Designing a nanobody against a VRR-NUC domain protein

This site poses a problem of mixed chemistry: nonpolar side chains lie among acidic and basic ones, across strands and loops. A binder has to cover the greasy parts without burying a charge or a hydrogen-bonding group that has no partner. The target is a VRR-NUC domain-containing protein from Candidatus Fonsibacter lacus, possibly just one domain of it.

Target sequence: MRYAKRRDNNHAEIVAALRKTGFEVIDFASAGHDIPDLLAIKPLRDGVAWAVWVEVKAKGGRLSDGQKRFQAIFQPRGEWYEARDAEEAVATLQAMYLKALHTEECV

Starting nanobody: QVQLVESGGGLVQAGGTLKLSCAASGSISSFFLMAWYRQAPGKQRELVASITSTGETEYADSVKGRFTISKDNAENTLYLRMNSLKPEDTAVYYCKAYRLRYGILYYYWGQGTQVTVSS

A model of the two together, with the target as the first chain:
């Protein structure tokens, strides 16, 4: 069934879109671990970057208990995002990055 | 402050093996991710391999099955074992470490070690 392959390719589309807009993306997509699928990274200043954990979910996907525990730690810090769509992920992460950049420029 | 120092580069014939080391000045157990990057002349720096604090690894497609990343927390050292080397693997190889503290990613680069693979 070829259509399942296309539906499950949002991961690759999200990675490509983020990289195209200037994010460094580290892809951890291995089955059986609780860390999110991706770490998206963008420089703030020398030796320092903004980073956000990105959990990629297909249509209808749910967070596991381990993923929920990870979310509970990092989401309140603005360090976690659940992505289901490449265009939305780019827009959201760019907005989050710009907010972080503005905060870093404040003394 | 963390310093990373790479070693183990050199000249090797195609098909050969090298093992790179990256010695850290402090405990590597505090890094959630360590990685090897490389930069060939005239090209952008690219990720080669990464390892998480819990041992999960990832590799660039061009090196899968030939390269192995590992670390030794007791020796505070990251390794890259490179087998079946090709001229295309010629580059400066860099160690990178990542630490996340209070919502901010800190990262540290080594100075690099040259790997040259002759045909």
């Amino acid at each position: 069934m070829r259509y399942a392959k296309r539906r499950d390719n949002n991961h690759a589309e999200i990675v490509a879109a983020l990289r195209k807009t200037g994010f460094e993306v580290i892809d951890f997509a291995s089955a059986g671990h609780d860390i999110p699928d991706l770490l998206a990274i963008k420089p703030l200043r020398d030796g320092v970057a903004w980073a956000v954990w990105v959990e990629v979910k297909a249509k209808g996907g749910r967070l596991s208990d381990g993923q929920k525990r990870f979310q509970a730690i990092f989401q309140p810090r603005g360090e976690w995002y659940e992505a289901r769509d490449a265009e939305e992920a780019v827009a959201t992460l760019q907005a989050m990055y710009l907010k972080a950049l503005h905060t870093e420029e404040c003394v | 402050q963390v310093q990373l120092v790479e070693s183990g580069g050199g000249l090797v014939q195609a098909g050969g093996t090298l093992k790179l080391s990256c010695a850290a000045s402090g405990s590597i157990s505090s890094f959630f991710l360590m990685a090897w990057y490389r930069q060939a002349p005239g090209k952008q720096r690219e990720l080669v391999a990464s390892i998480t604090s819990t041992g999960e690894t990832e590799y660039a497609d061009s090196v899968k099955g030939r390269f192995t990343i590992s670390k030794d927390n007791a020796e505070n050292t990251l390794y890259l074992r490179m087998n079946s080397l090709k001229p295309e693997d010629t580059a400066v190889y860099y160690c990178k470490a990542y630490r996340l503290r209070y919502g901010i990613l800190y990262y540290y680069w080594g100075q690099g070690t040259q790997v040259t693979v002759s045909s």

All structures and outcomes here are computed predictions, and none is a measurement. Residues are numbered sequentially along each chain, not by an antibody scheme. Each step mutates the parent, meaning the best design so far.

Step 1 pairs F32E in CDR1 with L105I in CDR3. The starting nanobody has no reliable placement on the target, so neither old residue has known contacts. The predicted effect on its hold is a loosening. The mutant is also unplaced, leaving no contacts to explain the result, and the parent stays.

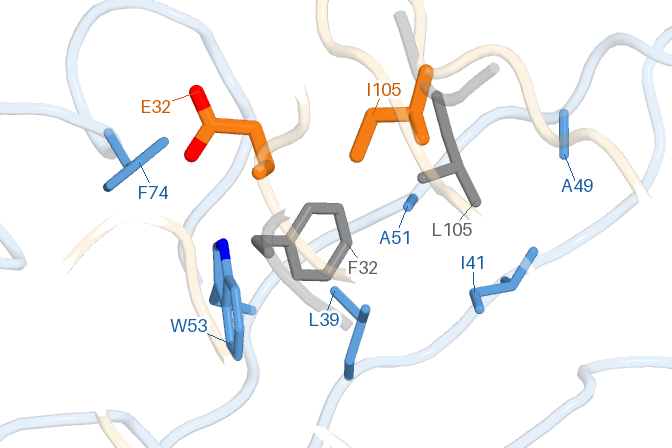
F32E and L105I near target L39, I41, A51 and W53, with old side chains in gray, new ones in orange and target residues in blue. In every panel, a dashed line is a polar contact in that particular model; a bond that most other predictions lack is treated as absent in the text.

Step 2 makes Y107L in CDR3, where the tyrosine has no assignable partner yet. The prediction reads as a probably worse binder. Leucine gives up the ring and hydroxyl, but with no settled pose the cause is unclear. The mutation is dropped.

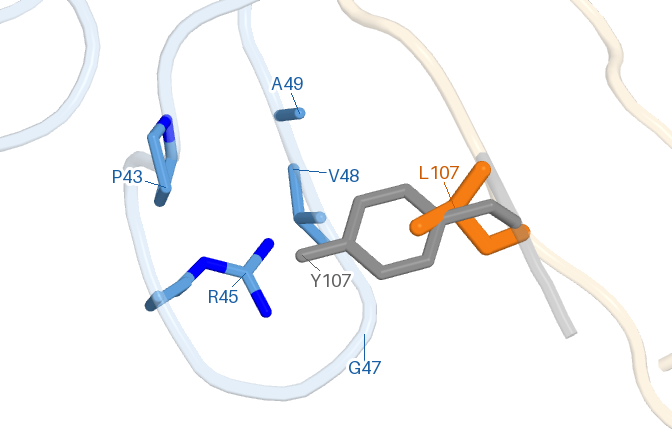
Y107L with target P43, R45, G47, V48 and A49.

Step 3 combines T52W in CDR2 with L105K, again at positions without defined contacts. There is reason to expect weaker binding. The binding mode remains uncertain, so neither the added bulk nor the added charge can be blamed. Both are discarded.

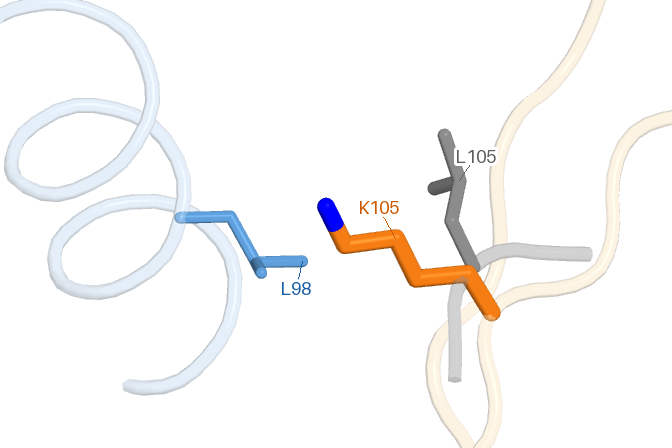
L105K with target L98, the old binder overlaid on the new pose.

Step 4 makes L100Y in CDR3, replacing a leucine with no established partner. Carrying it, the modelled complex appears more stable than the parent. A credible pose now emerges, with Y100 grazing target A51, W53 and F74. A longer side chain with a polar tip may suit this spot, though such light contact explains little. This becomes the parent.

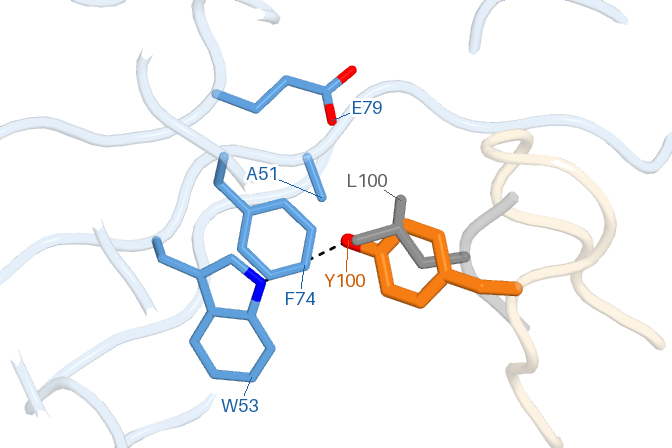
L100Y with target A51, W53, F74 and E79.

Step 5 pairs S50G in CDR2 with Y106R in CDR3. Binder S50 brushes target I26, and Y106 rests against target V48. The computed hold on the target is looser, and the pose becomes unreliable. Arginine may cover valine poorly, or glycine may make its strand too flexible; the pair does not separate these. The parent stays.

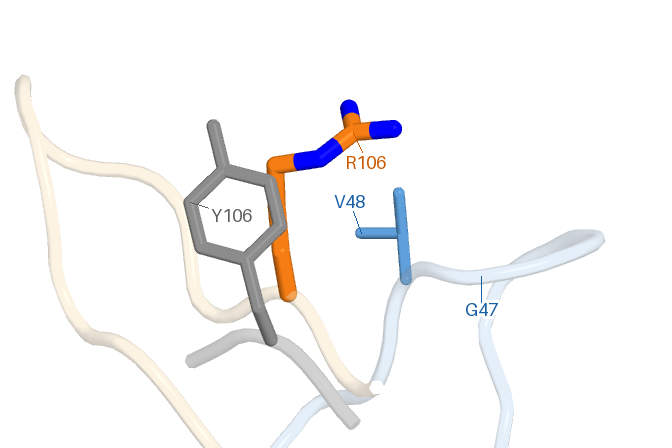
Y106R with target G47 and V48.

Step 6 combines E56I in CDR2 with Y107L. Binder E56 lies against target A31, while Y107 covers target G47, V48 and A49 and forms a backbone-to-backbone hydrogen bond with G47. The result is predicted to be a worse binder, with no dependable pose. Y107L was unfavorable alone in step 2, which makes it a suspect without clearing E56I. Neither is kept.

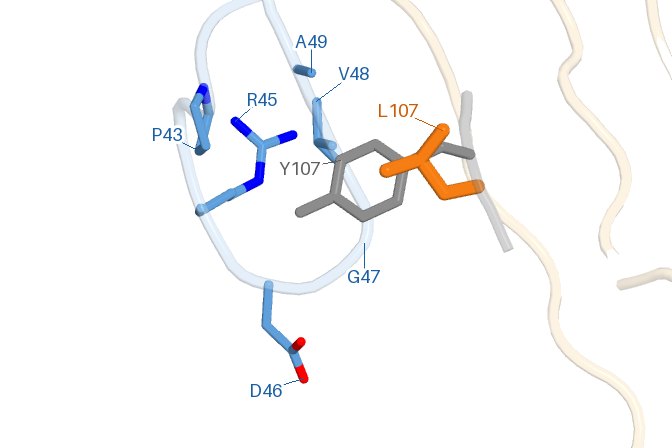
Y107L with target P43 and the stretch from R45 to A49.

Step 7 makes Y107Q alone, at the same tyrosine lying along target G47 to A49. Binding is expected to be much weaker. The nanobody no longer settles in a defined position. Glutamine could still supply the backbone hydrogen bond, so the likely loss is the ring's broad packing surface. Tyrosine stays.

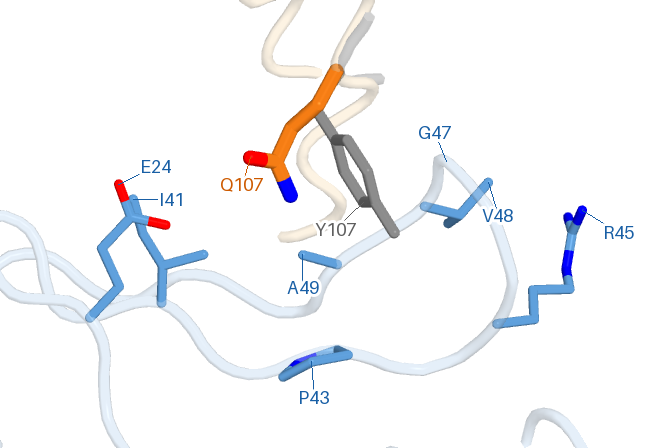
Y107Q with target E24, I41, P43 and G47 to A49.

Step 8 makes Y107D, again replacing the ring that covers target G47 to A49. The modelled complex appears far less stable than the parent, and its pose is again uncertain. Aspartate is short and costly to strip of water, probably a poor match for these small nonpolar residues. It is discarded.

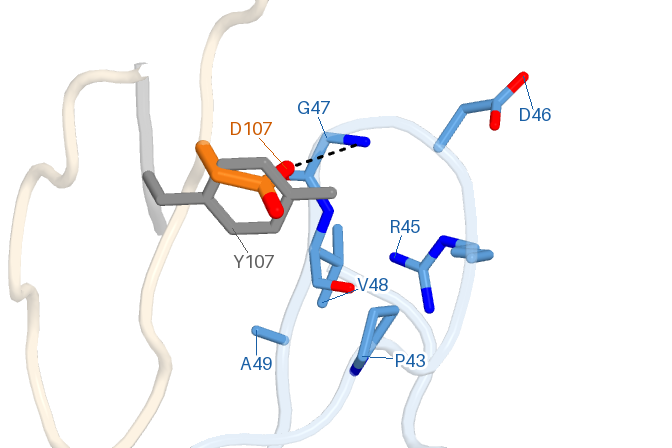
Y107D with target P43 and R45 to A49.

Step 9 pairs Y102G with G103P in CDR3. Binder Y102 has no lasting contact, and the backbone of G103 hydrogen-bonds to target R77. The predicted hold becomes much tighter. P103 packs against target W50 and E79 and makes a backbone-to-backbone hydrogen bond with target A51, while G102 skims E79. Binder Y100 gains a hydrogen bond to E79, and binder L105 settles on target I41 and A51. Binder I104 loses its packing on target V48, but a like-charge approach between binder E58 and target D27 also disappears. A flexible glycine beside a rigid proline plausibly lets the loop turn and lie along the target's strand, though neither mutation can take sole credit. Both enter the parent.

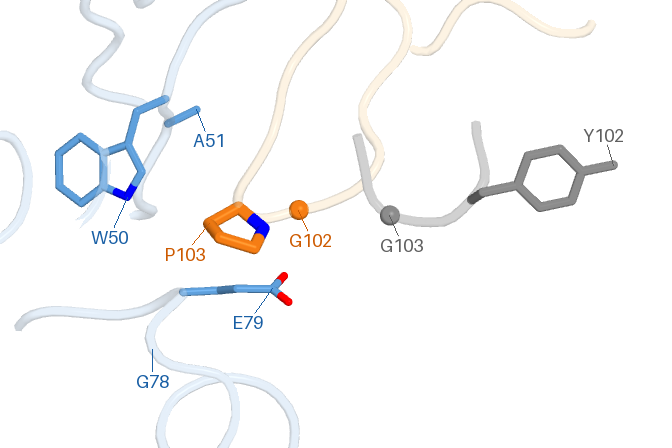
Y102G and G103P with target W50, A51, G78 and E79, the old binder overlaid on the new pose.

Step 10 combines E58D in CDR2 with Y107K. Binder E58 packs on target S30 and hydrogen-bonds to it, backbone included; Y107 covers target G47 to A49 and hydrogen-bonds to the G47 backbone. By prediction, this is probably a worse binder. The shorter D58 hardly reaches S30. K107 keeps the backbone pairing with G47 and forms a salt bridge with target E24, but leaves V48 and A49. Binder Y37 and K96 lose their bonds to E24, so the new bridge seems merely to displace existing partners. Binder T52 also comes off target F28. Despite added contacts from binder Y100 and L105, the parent stays.

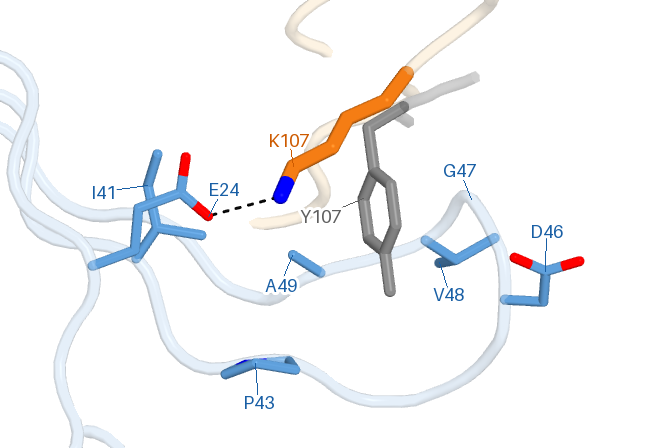
Y107K with target E24, I41, P43 and D46 to A49.

Step 11 pairs T52L with Y100L. Binder T52 sits against target F28, and Y100 hydrogen-bonds to target W53 and E79. There is reason to expect much weaker binding. L52 still meets F28, but L100 finds no steady partner, and binder P103 slips off target W50. Losing the polar tip at 100 is the likelier cause, in line with step 4. Both mutations are dropped.

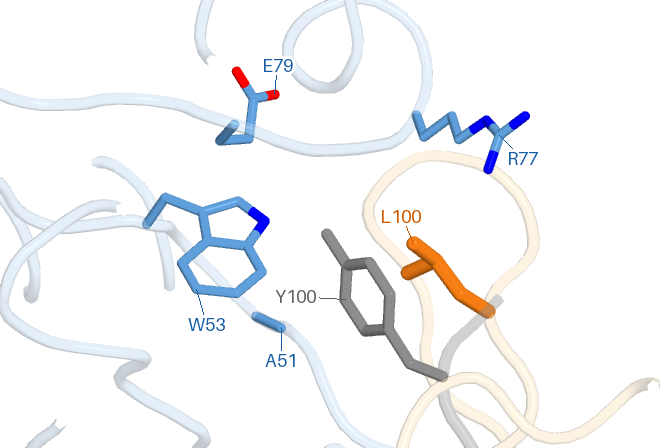
Y100L with target A51, W53, R77 and E79.

Step 12 makes Y98H and Y100W in CDR3. Binder Y98 hydrogen-bonds to target E24 and packs on E24, I26 and I41; Y100 bonds to target W53 and E79. The computed complex appears less stable than the parent. H98 holds no lasting contact, while W100 packs on target L39, A51, W53 and E79 without the hydrogen bonds. The extra packing apparently cannot repay the losses at the two positions. The parent stays.

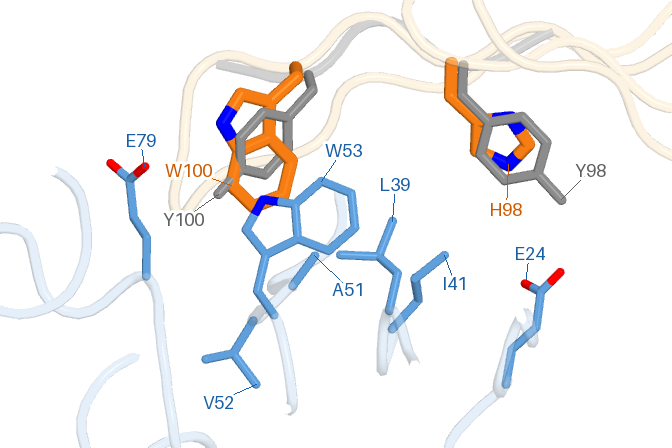
Y98H and Y100W with target E24, L39, I41, A51, W53 and E79.

Step 13 makes P103L. The proline lies against target W50 and E79, its backbone paired with target A51. The predicted hold is neither clearly tighter nor looser. The pose shifts, putting L103 on target I73, F74 and R77 with a backbone hydrogen bond to R77. Binder E58 gains a salt bridge with target R19, and binder Y100 packs on F74. In exchange, Y100 loses E79 and binder L105 leaves target I41 and A51. The two arrangements seem to balance, so proline is not the only workable residue, but the parent retains it.

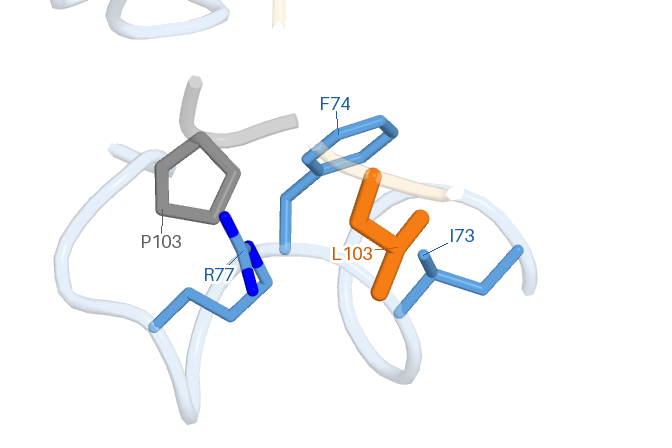
P103L with target I73, F74 and R77, the old binder overlaid on the new pose.

Step 14 pairs Y106W with Y107M. Binder Y106 rests on target V48, and Y107 spans target G47 to A49. The prediction marks this as a probably poorer binder. W106 only grazes G47 and V48. M107 preserves the packing and backbone pairing but lacks tyrosine's additional hydrogen bond to the G47 backbone, and binder L33 comes off target I26. Nonpolar bulk alone seems not to replace these tyrosines, and both remain.

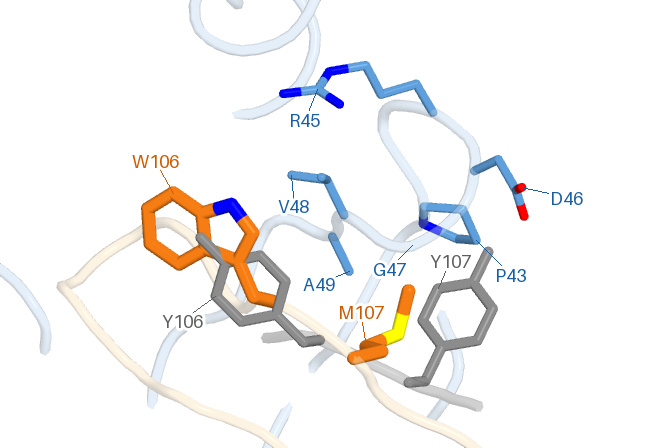
Y106W and Y107M with target P43 and R45 to A49.

Step 15 combines P103M with I104Y. Binder P103 engages target W50, A51 and E79, while I104 lightly touches target L44, V48 and A49. Binding is expected to weaken greatly. Y104 packs on V48, but M103 only brushes target R77. As in step 13, binder Y100 loses target E79 and binder L105 leaves target I41 and A51, this time with little in return, which may explain the larger cost. Neither mutation is kept.

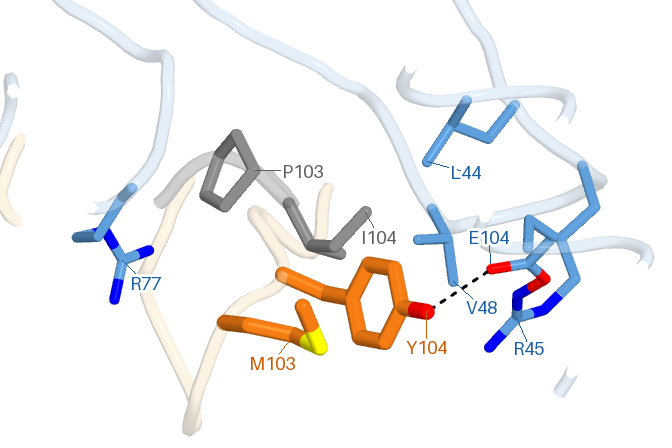
P103M and I104Y with target L44, R45, V48, R77 and E104, the old binder overlaid on the new pose.

Step 16 pairs E58Y with Y100R. Binder E58 packs on and hydrogen-bonds to target S30, and Y100 bonds to target W53 and E79. Carrying both, the modelled complex appears far more stable than the parent. Y58 lies across target I26, D27 and F28, while R100 forms a salt bridge with E79 and a hydrogen bond to the backbone of target A51. Binder L47 gains packing on target I26, E56 on target F28 and Y37 on target E24. Binder L33 leaves I26, and binder K96 and Y98 lose their bonds to E24. An aromatic ring probably suits this largely nonpolar patch better than an acid, and arginine offers E79 a complementary charge, but their shares cannot be separated. Both are kept.

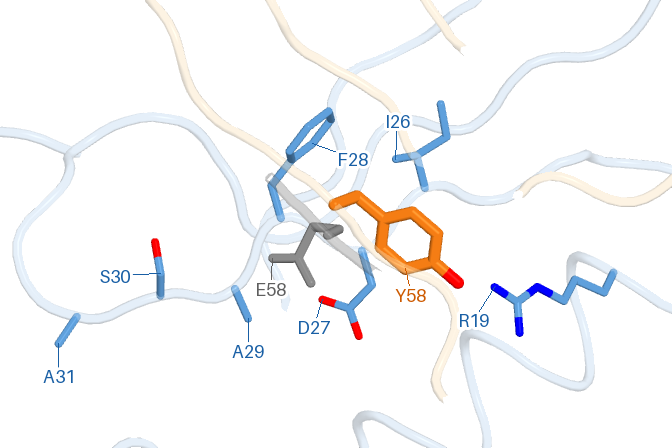
E58Y with target R19 and the stretch from I26 to A31.

The best design carries E58Y, Y102G, G103P and arginine at 100, reached through L100Y and then Y100R. It is predicted to bind far better than the start, with a confidently modelled interface.

Final nanobody: QVQLVESGGGLVQAGGTLKLSCAASGSISSFFLMAWYRQAPGKQRELVASITSTGETYYADSVKGRFTISKDNAENTLYLRMNSLKPEDTAVYYCKAYRRRGPILYYYWGQGTQVTVSS

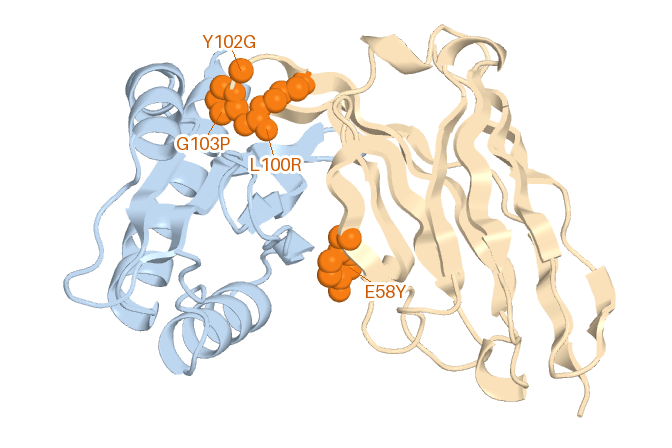
The whole final complex, with the target in pale blue, the binder in pale orange and side chains that differ from the start as orange spheres.

The predictions favor a CDR3 that runs along target G47 to A51, with backbone hydrogen bonds from binder 107 to G47, 105 to A49 and 103 to A51. Glycine and proline at 102 and 103 support this arrangement, although leucine at 103 does about as well in a shifted pose. Binder L105 and Y98 cover target I41, Y106 covers target V48, and F32 covers target L39 and W53. Tyrosine is preferred at 107, where every design with a replacement fares worse, especially those with glutamine or aspartate. Position 100 appears to need a long side chain that can donate a hydrogen bond or offer a positive charge to target E79.

On the neighboring patch, the models favor covering target I26 and F28 with an aromatic residue at binder 58, supported by L47, T52 and E56, while binder Y37 hydrogen-bonds to target E24. They argue against leucine at 100, against a new salt bridge that displaces existing partners, and against pulling CDR3 off the target's strand without compensating contacts.